Student: The target is the Transposase IS701-like DDE domain-containing protein from Actinomycetes, and the sequence may be one domain of it.
Target sequence: MYSTGPGPLLHYFQWLEDVFTRAEPRRHAYKYLCWLLSRPAPPGSEDGRNRLLTTARWDEDQVRDRVRDLVVGHLGSRKTSLVISEEGFVKKGSSSAGVTRQYCATSGRIENCQIGVFLLHRDTTGNTVAIDRELLIPPPWAENPAARRHAGIPDRRQCASREAAALAMINRALDSGMPARWVVADAPYYGDSAAFRRALEHRRVPYVLASNAGSPLVSQRAAPGGYVRWQLGRREGGSYVCYAPARTDLGELAAAASYSQAVPAHFASARGEAGLDRYSVRKWRSWYRHMTLAMFAHAVLRITACRPTTLLPN
Starting binder, a 65-residue minibinder: MVDKAEIVKKYNLSEKDQEKIIRIYAKENGLPYDTSISASAQLPYIISMSDPETIKSLYEKLKEQ

Computed backbone of the complex, before any changes:
């Protein structure tokens, strides 16, 4: 494992400098990334960090797009897969945007938590890097305009379901021109949603998605354009629902189904090495700002680990 | 896995024997078997989803039939 000290971060931070058009936010963004990568965190004032996530002028969606472009440029190929995933962030109190008692896959139990839905880029070696994020706005918040306004959640753009969040993220990735060999998820929300499957099929995006629906060991049906829909029975119950070109081998479907196994280790690394859960901000926009900067920090680590520091461009 | 590929290569099953393996697997796991799909098409799924010891056990049960 190669060190990610200031050299590699400084190198990749150059691709963000024009997002931070004012010097003070730019300086604080670099310091924030250093802070996220530090273990233990250096001592110092939190005022600059708090202002960066709240009042500073910069576009966290532009940073999101730069993270995606960086990851695709260094790790991408026509065999890239997209893994839909989520991470729970346990919180005290009721003020954090989208917080409620809900199932937290991270802990395996009901927690008072925020749920982030993440899109992971998986390269051919199985290395994963998050390229997009959406905060889940669960029913108690979706049905409470006053709470949403208090937390700064926009009236228009809220991701009330995992399926909607994932589809928005996948469409952003595909609209940017990146290829996706597979879209994969092991949580049954996606495979159980006919609307989600139809949206992917409309774009001819192959997928392998867990589903609660039972199935024979293998069943299949022709689909338009030389594609096939499969349903694959699972030992533990439920199935995988799949869509891909007719010539696809069922071993390939099984392999893609396994890609979600990397999700727990991905988030353990993101939390432990890049400070993914190292935040106290409660507002909707501040969550996106923190998560996007943490994703950038983690992307630098994952790219650097795949490209030894002696091979970095001058 | 390397161990899986060696096991499969070693046994070189006929289509008829592949069908028997699939029926054994389906029965043991409570999964209905769809005869409209060839055994050679279904077997890669079973192999990919199973550890090497499970594959070896399935092949041993074939000999008992």
């Amino acid at each position: 494992m190669y060190s990610t000290g200031p050299g590699p971060l400084l190198h990749y931070f150059q691709w963000l400098e024009d997002v931070f058009t004012r010097a003070e936010p730019r300086r604080h963004a670099y310091k924030y990334l250093c802070w996220l990568l530090s273990r233990p965190a250096p001592p110092g004032s939190e005022d600059g960090r708090n202002r960066l996530l709240t009042t500073a002028r910069w576009d966290e969606d532009q940073v999101r797009d730069r993270v995606r472009d960086l990851v695709v440029g260094h790790l991408g190929s026509r065999k890239t897969s997209l893994v839909i995933s989520e991470e729970g962030f346990v919180k005290k109190g009721s003020s954090s945007a989208g917080v409620t008692r809900q199932y937290c896959a991270t802990s395996g139990r009901i927690e008072n938590c925020q749920i982030g839905v993440f899109l992971l880029h998986r390269d051919t070696t199985g290395n994963t890097v998050a390229i997009d994020r959406e905060l889940l706005i669960p029913p108690p918040w979706a049905e409470n305009p006053a709470a949403r306004r208090h937390a700064g959640i926009p009236d228009r753009r809220q991701c009330a379901s995992r399926e909607a969040a994932a589809l928005a993220m996948i469409n952003r990735a595909l609209d940017s021109g990146m290829p996706a060999r597979w879209v994969v998820a092991d949580a049954p929300y996606y495979g159980d949603s006919a609307a989600f499957r139809r949206a992917l099929e409309h774009r001819r995006v192959p997928y392998v998605l867990a589903s609660n629906a039972g199935s024979p060991l293998v069943s299949q049906r022709a689909a338009p354009g030389g594609y096939v829909r499969w349903q694959l029975g699972r030992r533990e119950g439920g199935s995988y629902v799949c869509y891909a070109p007719a010539r696809t081998d069922l071993g390939e479907l099984a392999a893609a189904a396994s890609y979600s196994q990397a999700v727990p280790a991905h988030f353990a690394s993101a939390r432990g090495e890049a400070g993914l859960d190292r935040y106290s901000v409660r507002k909707w926009r501040s969550w996106y700002r923190h998560m996007t900067l943490a994703m950038f920090a983690h992307a630098v680590l994952r790219i650097t680990a795949c490209r030894p520091t002696t091979l970095l461009p001058n | 896995m390397v161990d899986k590929a060696e096991i499969v290569k070693k046994y070189n099953l006929s289509e008829k024997d592949q069908e028997k393996i699939i029926r054994i697997y389906a029965k043991e796991n409570g999964l209905p078997y769809d005869t409209s799909i060839s055994a050679s098409a279904q077997l890669p799924y079973i192999i990919s989803m199973s550890d090497p010891e499970t594959i070896k056990s399935l092949y041993e049960k074939l000999k008992e039939q």
Every structure and binding effect we discuss is computed; nothing has been measured. Trial 1 makes the substitution N29D in the binder's helix 2. In the template, N29 lies against the target's R235 and hydrogen-bonds to it. Can you tell me, please, whether binding to the target gets worse or better with the N29D variant?

Tutor: Much worse, by the prediction, so the template keeps N29. The model finds no reliable placement for D29, so the contacts don't explain the drop. An acid beside an arginine sounds attractive on charge alone, which makes this a useful caution: a favorable charge pairing on paper doesn't guarantee a favorable prediction.

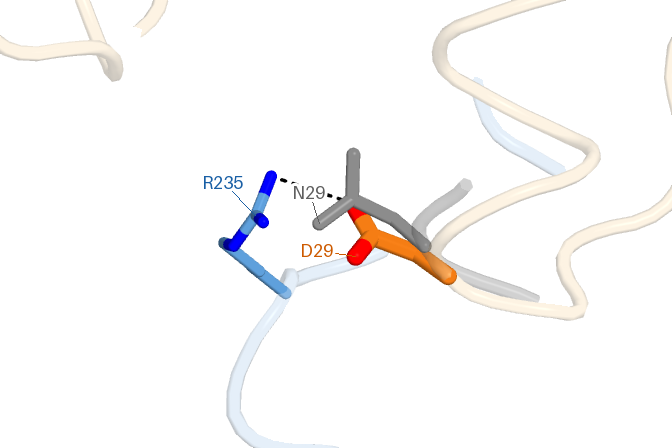
Close-up of N29D, with the old side chain in gray, the new one in orange and the target's R235 in blue. Dashes in these pictures mark polar contacts in a single prediction; the text counts only contacts that most of the models share.

Student: Trial 2 is Q42K, in helix 3. Q42 rests against the target's V218. Does Q42K cost us anything in binding to the target?

Tutor: Yes, some binding is predicted to be lost, and the template stays as it was. K42 still reaches the target's V218, so the contact itself survives. What changes is its character: a charged side chain now sits against a greasy valine, which is probably a poorer match than the neutral glutamine.

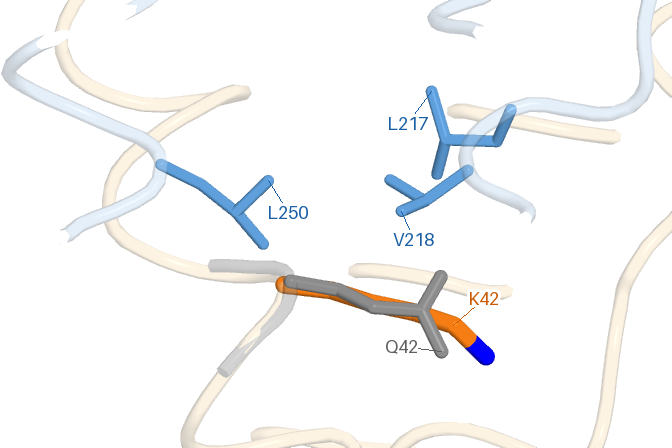
Close-up of Q42K, with the target's L217, V218 and L250.

Student: Trial 3 changes three loop residues together, P32G/D34N/I37N. P32 sits against the target's P216 and shares a backbone-to-backbone hydrogen bond with the target's L217. D34 only grazes the target's V218 and S219, while I37 covers V218, S219 and Q220. Does P32G/D34N/I37N confer improved recognition of the target?

Tutor: No, recognition is predicted to worsen, and none of the three is carried forward. The model can't place any of the new residues with confidence. One plausible reason is the loss of nonpolar surface, since a proline and an isoleucine both give way to residues that offer less of it. The three came together, though, so the loss can't be pinned on any one of them.

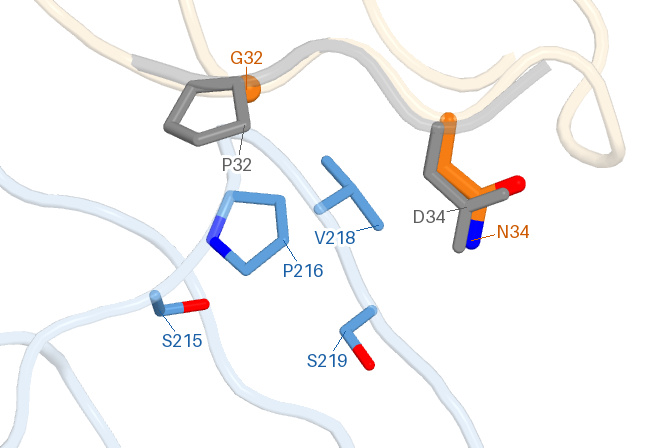
Close-up of P32G and D34N, with the target's S215, P216, V218 and S219.

Student: Trial 4 is A41G, at the start of helix 3. A41 makes only slight contact with the target's L250. I would be grateful to learn whether the A41G variant is expected to keep, gain or lose binding to the target.

Tutor: It is expected to lose binding, so A41 stays in the template. G41 has no trustworthy modelled position. With so little contact at stake, the cause may lie within the binder: glycine is more flexible than alanine and tends to weaken a helix.

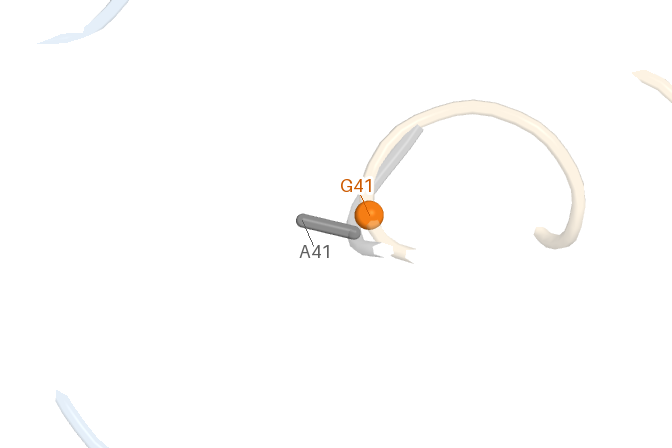
Close-up of A41G, where no target residue is close enough to be drawn.

Student: Trial 5 pairs Y25W in helix 2 with M49Q in helix 3. Y25 lies on the target's L217 and R235, and M49 on its Y240 and A254. Does Y25W/M49Q compromise binding relative to the template?

Tutor: Yes, the prediction is that it does, and both original residues stay. W25 keeps L217 but gives up R235. Q49 has only light contact with the target's R234, R235 and Y240, and the binder's Y45 loses A254 while picking up G233. Swapping a greasy methionine for a polar glutamine may well contribute, but the pair was never separated, so neither substitution can be blamed alone.

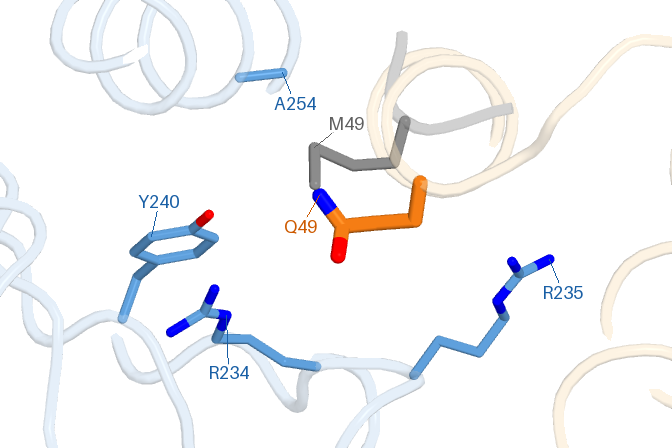
Close-up of M49Q, with the target's R234, R235, Y240 and A254.

Student: Trial 6 returns to position 42 with Q42I. Q42 is still the residue against the target's V218. Can you tell me, please, whether binding to the target gets worse or better with the Q42I variant?

Tutor: Better, most likely, and I42 enters the template. It touches the same target valine as Q42 did, and elsewhere a few contacts disappear: Y25 with R235, I37 with S219 and P44 with D249. So the gain doesn't come from touching more of the target. Isoleucine against valine is a nonpolar match, which probably suits this spot better than glutamine or lysine.

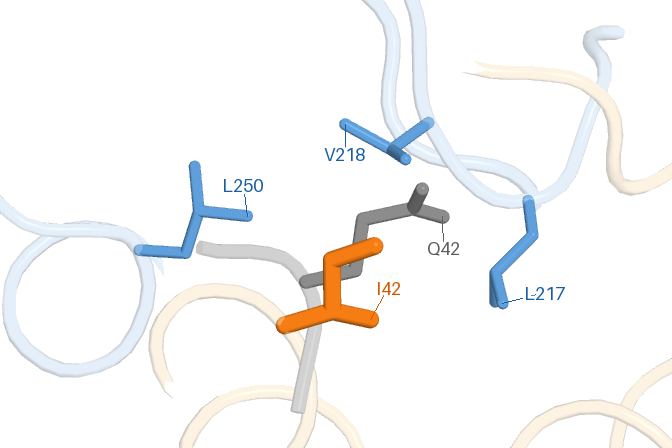
Close-up of Q42I, with the target's L217, V218 and L250.

Student: Trial 7 tests that idea with I42H, replacing the isoleucine that now covers V218. Does I42H cost us anything in binding to the target?

Tutor: Yes, a large loss is predicted, and I42 remains. The model gives no dependable position for H42. Histidine is aromatic but also polar, and that polarity is a likely reason it does badly beside the target's valine.

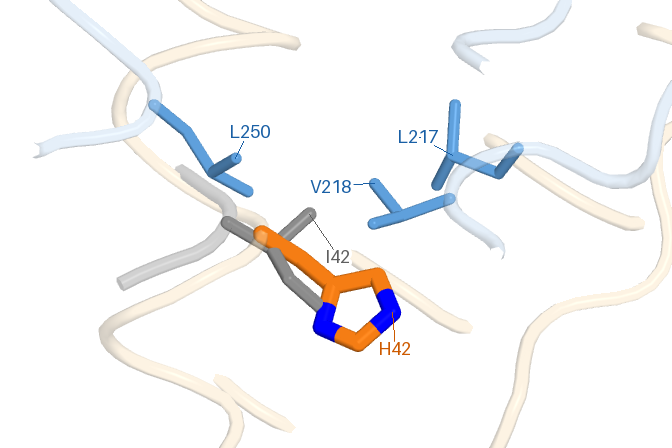
Close-up of I42H, with the target's L217, V218 and L250.

Student: Trial 8 is A41K/P44E, both in helix 3. In the current template A41 just reaches the target's L250, and P44 just reaches its G251. Does A41K/P44E confer improved recognition of the target?

Tutor: No; recognition is predicted to be about unchanged, so the template doesn't move. K41 now lies firmly along L250 and E44 along G251, and the binder's I42 and Y45 gain contact with L217 and V218. Against that, I37 loses Q220, and E44 brings a negative charge close to the target's D249. That repulsion may offset the added contact, though the pair can't show what each substitution does.

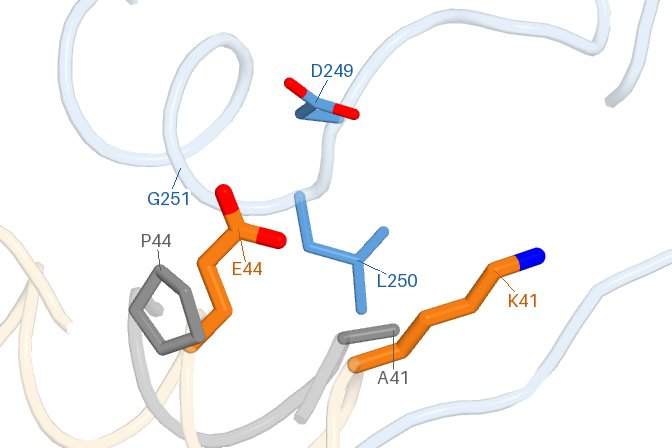
Close-up of A41K and P44E, with the target's D249, L250 and G251.

Student: Trial 9 is A41K/T54E/E64A. A41 has its slight contact with L250, while T54 and E64, both in helix 4, have no lasting contact with the target. I would be grateful to learn whether the A41K/T54E/E64A variant is expected to keep, gain or lose binding to the target.

Tutor: It is expected to gain binding, and all three substitutions join the template. The clearest new feature is a salt bridge between the binder's E54 and the target's R235. K41 adds little contact, A64 still has none, I42 now also covers L217, and the backbone of M49 hydrogen-bonds to R235. Opposite charges meeting at R235 are a likely contributor, but the three arrived together, so T54E can't take sole credit.

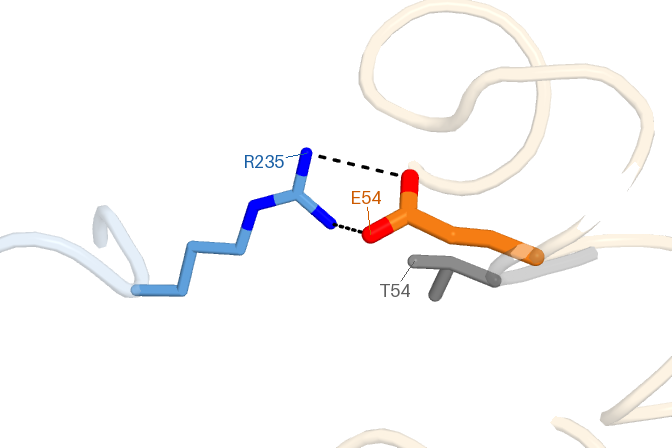
Close-up of T54E, with the target's R235.

Student: Trial 10 is L31Y/P32E, in the loop after helix 2. L31 lies on the target's L217, G233 and R234, and P32 has its place against P216 plus the backbone hydrogen bond with L217. Does L31Y/P32E compromise binding relative to the template?

Tutor: Yes, severely, according to the prediction, so L31 and P32 stay. Y31 does form hydrogen bonds to the backbone of the target's R234 and R235, and E32 keeps the backbone bond with L217. But E32 no longer covers P216, and N29 loses its contact with R235. Trading two nonpolar side chains for more polar ones is a plausible cause, with the shares of each unknown.

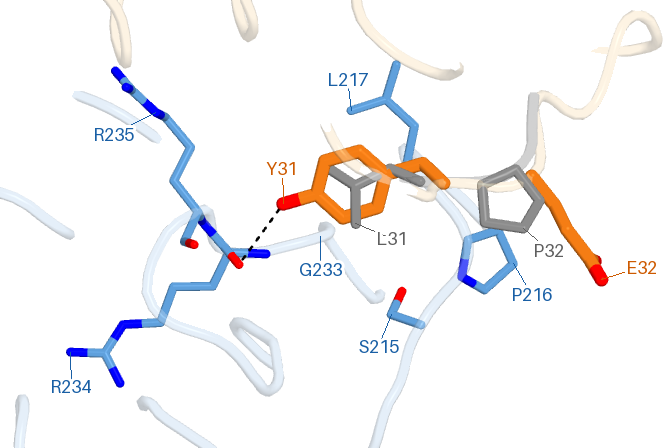
Close-up of L31Y and P32E, with the target's S215, P216, L217, G233, R234 and R235.

Student: Trial 11 is I46V in helix 3, where I46 sits on the target's L217. Can you tell me, please, whether binding to the target gets worse or better with the I46V variant?

Tutor: Better, most likely, and V46 goes into the template. V46 touches the same L217, so the listed contacts don't account for the gain. All one can say is that a slightly smaller nonpolar side chain still suits this leucine.

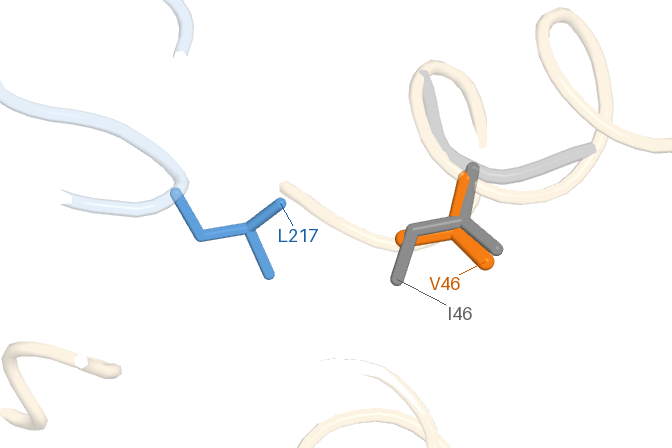
Close-up of I46V, with the target's L217.

Student: Trial 12 makes the same kind of trim one turn earlier, I42V. I42 covers the target's L217 and V218. Does I42V cost us anything in binding to the target?

Tutor: Nothing noticeable; binding is predicted to hold, and the template keeps I42. V42 covers the same two residues, although the binder's P32 loses its contact with P216. Both side chains are nonpolar and branched, which probably explains why they are close to interchangeable here.

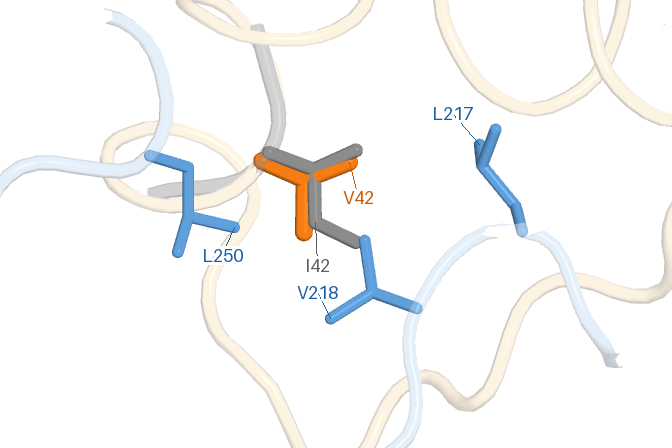
Close-up of I42V, with the target's L217, V218 and L250.

Student: Trial 13 is S48A/S50N, at the end of helix 3 and in the loop just after it. S48 brushes the target's G251 and A254, and S50 brushes its R235. Does S48A/S50N confer improved recognition of the target?

Tutor: Yes, recognition is predicted to improve, and both substitutions are carried forward. N50 hydrogen-bonds to the target's R235, while A48 keeps just a light touch on A254. The binder's M1 now rests on A255, and the backbone bond from M49 to R235 is gone. The new polar contact at R235 is a reasonable explanation, but A48 came with it and may matter too.

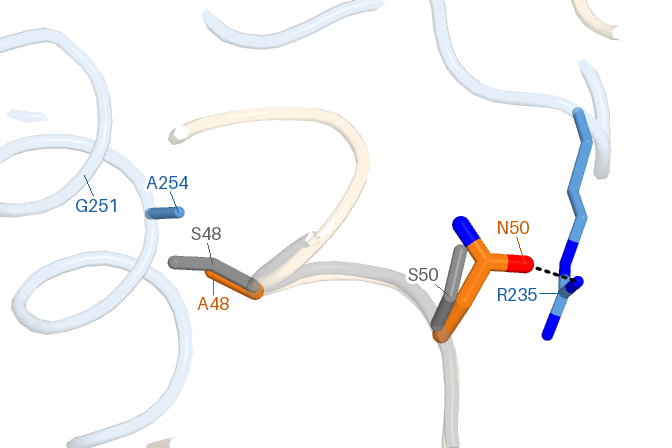
Close-up of S48A and S50N, with the target's R235, G251 and A254.

Student: Trial 14 is I22A/I37V/I42H. I22, in helix 2, lightly touches the target's L217; I37 covers V218 and Q220; I42 covers L217 and V218. I would be grateful to learn whether the I22A/I37V/I42H variant is expected to keep, gain or lose binding to the target.

Tutor: It is expected to lose a great deal, and the template is unchanged. Oddly, all three new residues keep the contacts of the old ones, and A26 and the M49 backbone even gain some, with L217 and R235 respectively. The likeliest suspect is H42, since I42H alone was also predicted to be much worse in trial 7. Contact with a residue is not the same as a good chemical match to it.

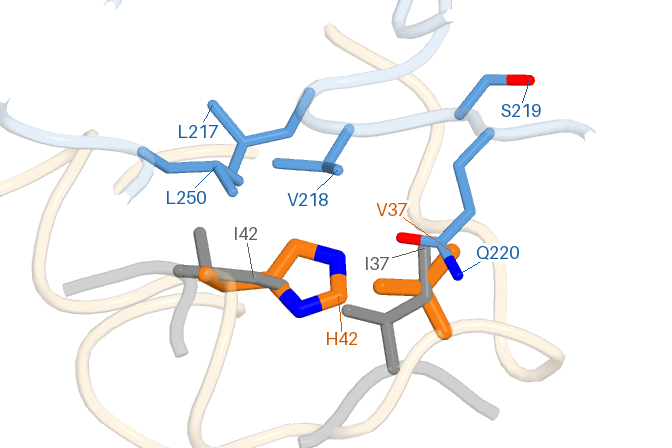
Close-up of I37V and I42H, with the target's L217, V218, S219, Q220 and L250.

Student: Trial 15 takes P32E by itself. P32 still has P216 and the backbone bond with L217. Does P32E compromise binding relative to the template?

Tutor: Yes, it is predicted to, so P32 stays. E32 retains both of those contacts, but others fall away: M1 from A255, P44 from D249 and V46 from L217. A charged side chain against the target's proline is probably a poor exchange for a nonpolar one. This also shows that P32E is unfavorable without L31Y beside it.

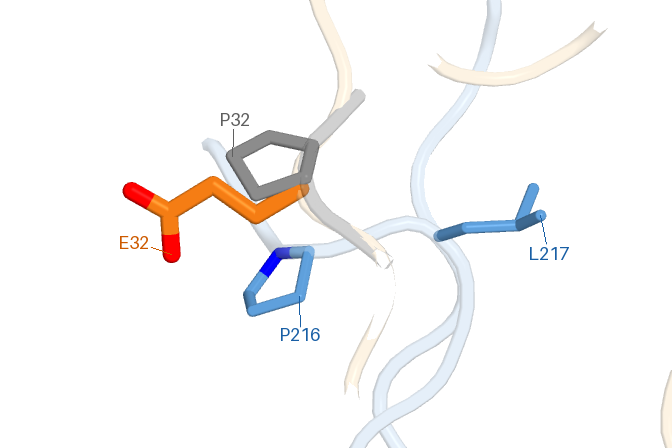
Close-up of P32E, with the target's P216 and L217.

Student: Trial 16 is P32E/I37V, with P32 on P216 and L217 as before and I37 on V218 and Q220. Can you tell me, please, whether binding to the target gets worse or better with the P32E/I37V variant?

Tutor: Worse, most likely, and neither substitution is kept. E32 and V37 hold the old contacts and Y45 gains L250, but M1 again loses A255 and V46 loses L217. P32E is enough to account for a loss, so this says little about I37V, except that it brings no evident rescue.

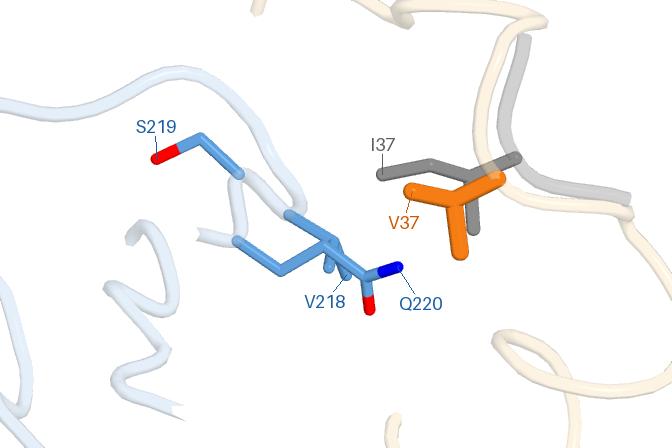
Close-up of I37V, with the target's V218, S219 and Q220.

Student: Trial 17 is I37V/A48F. I37 has the same two target neighbors, and A48 only skims A254. Does I37V/A48F cost us anything in binding to the target?

Tutor: Yes, binding is predicted to be lost, and the template keeps I37 and A48. V37 touches what I37 did. F48 gains broad contact with the target's A254, A255 and S258, yet M1 loses A255. Perhaps the bulky ring crowds M1 out, but with two substitutions that remains a guess.

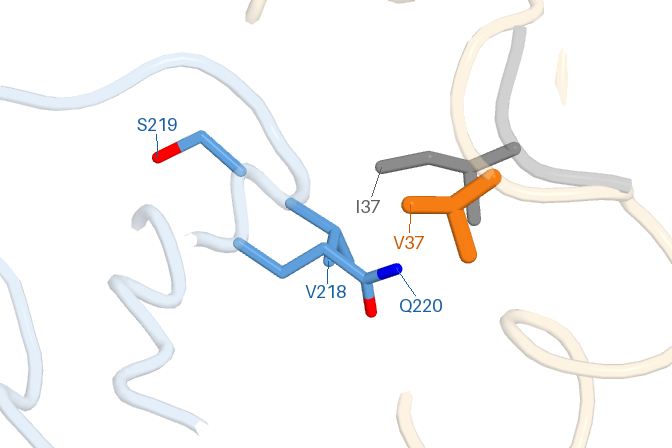
Close-up of I37V, with the target's V218, S219 and Q220.

Student: Which design is the overall best, then?

Tutor: The one from trial 13, which carries A41K, Q42I, I46V, S48A, S50N, T54E and E64A. It is predicted to bind far better than the starting design.
Final binder: MVDKAEIVKKYNLSEKDQEKIIRIYAKENGLPYDTSISASKILPYVIAMNDPEEIKSLYEKLKAQ

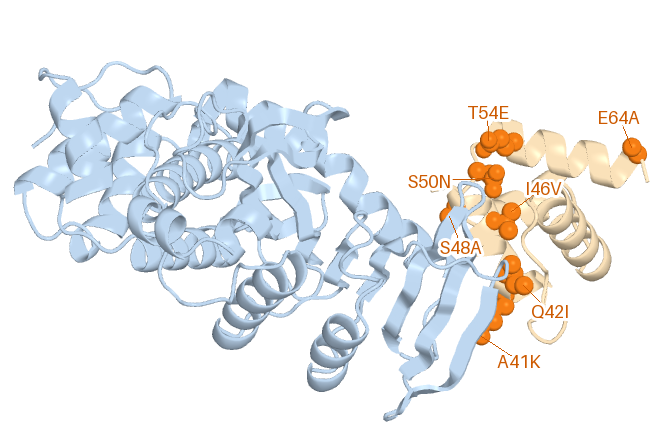
The whole final complex, with the target in pale blue, the binder in pale orange and the side chains that differ from the start as orange spheres.

Student: So what does this target want from a binder?

Tutor: The predictions favor a nonpolar face over the target's L217 and V218, flanked by polar groups for R235. At binder position 42, isoleucine or valine is favored, glutamine is weaker, and lysine and histidine are best avoided. Position 46 wants a small branched nonpolar residue, with valine ahead of isoleucine. Proline at 32 should stay, because glutamate there is unfavorable even alone. L31 and I37 look worth keeping, but their replacements were only tried in company, so that advice is softer.

For R235, the predictions favor N29, N50 and E54, with the credit for N50 and E54 shared with the substitutions that came alongside. An acid is not welcome everywhere near this arginine: N29D is predicted to be much worse. Near the target's D249, P44 is the safer choice, since glutamate there brings like charges together and showed no net gain in its pair.

Y45 spans L217, L232 and A254 and hydrogen-bonds to the backbone of G233; it was never varied, so its importance is inferred from contacts alone. At 41, glycine is disfavored while lysine is tolerated. At 48, alanine is in the best design, and phenylalanine's extra contact did not help its pair. The broad lesson is that the predictions reward matching chemistry more than adding contact.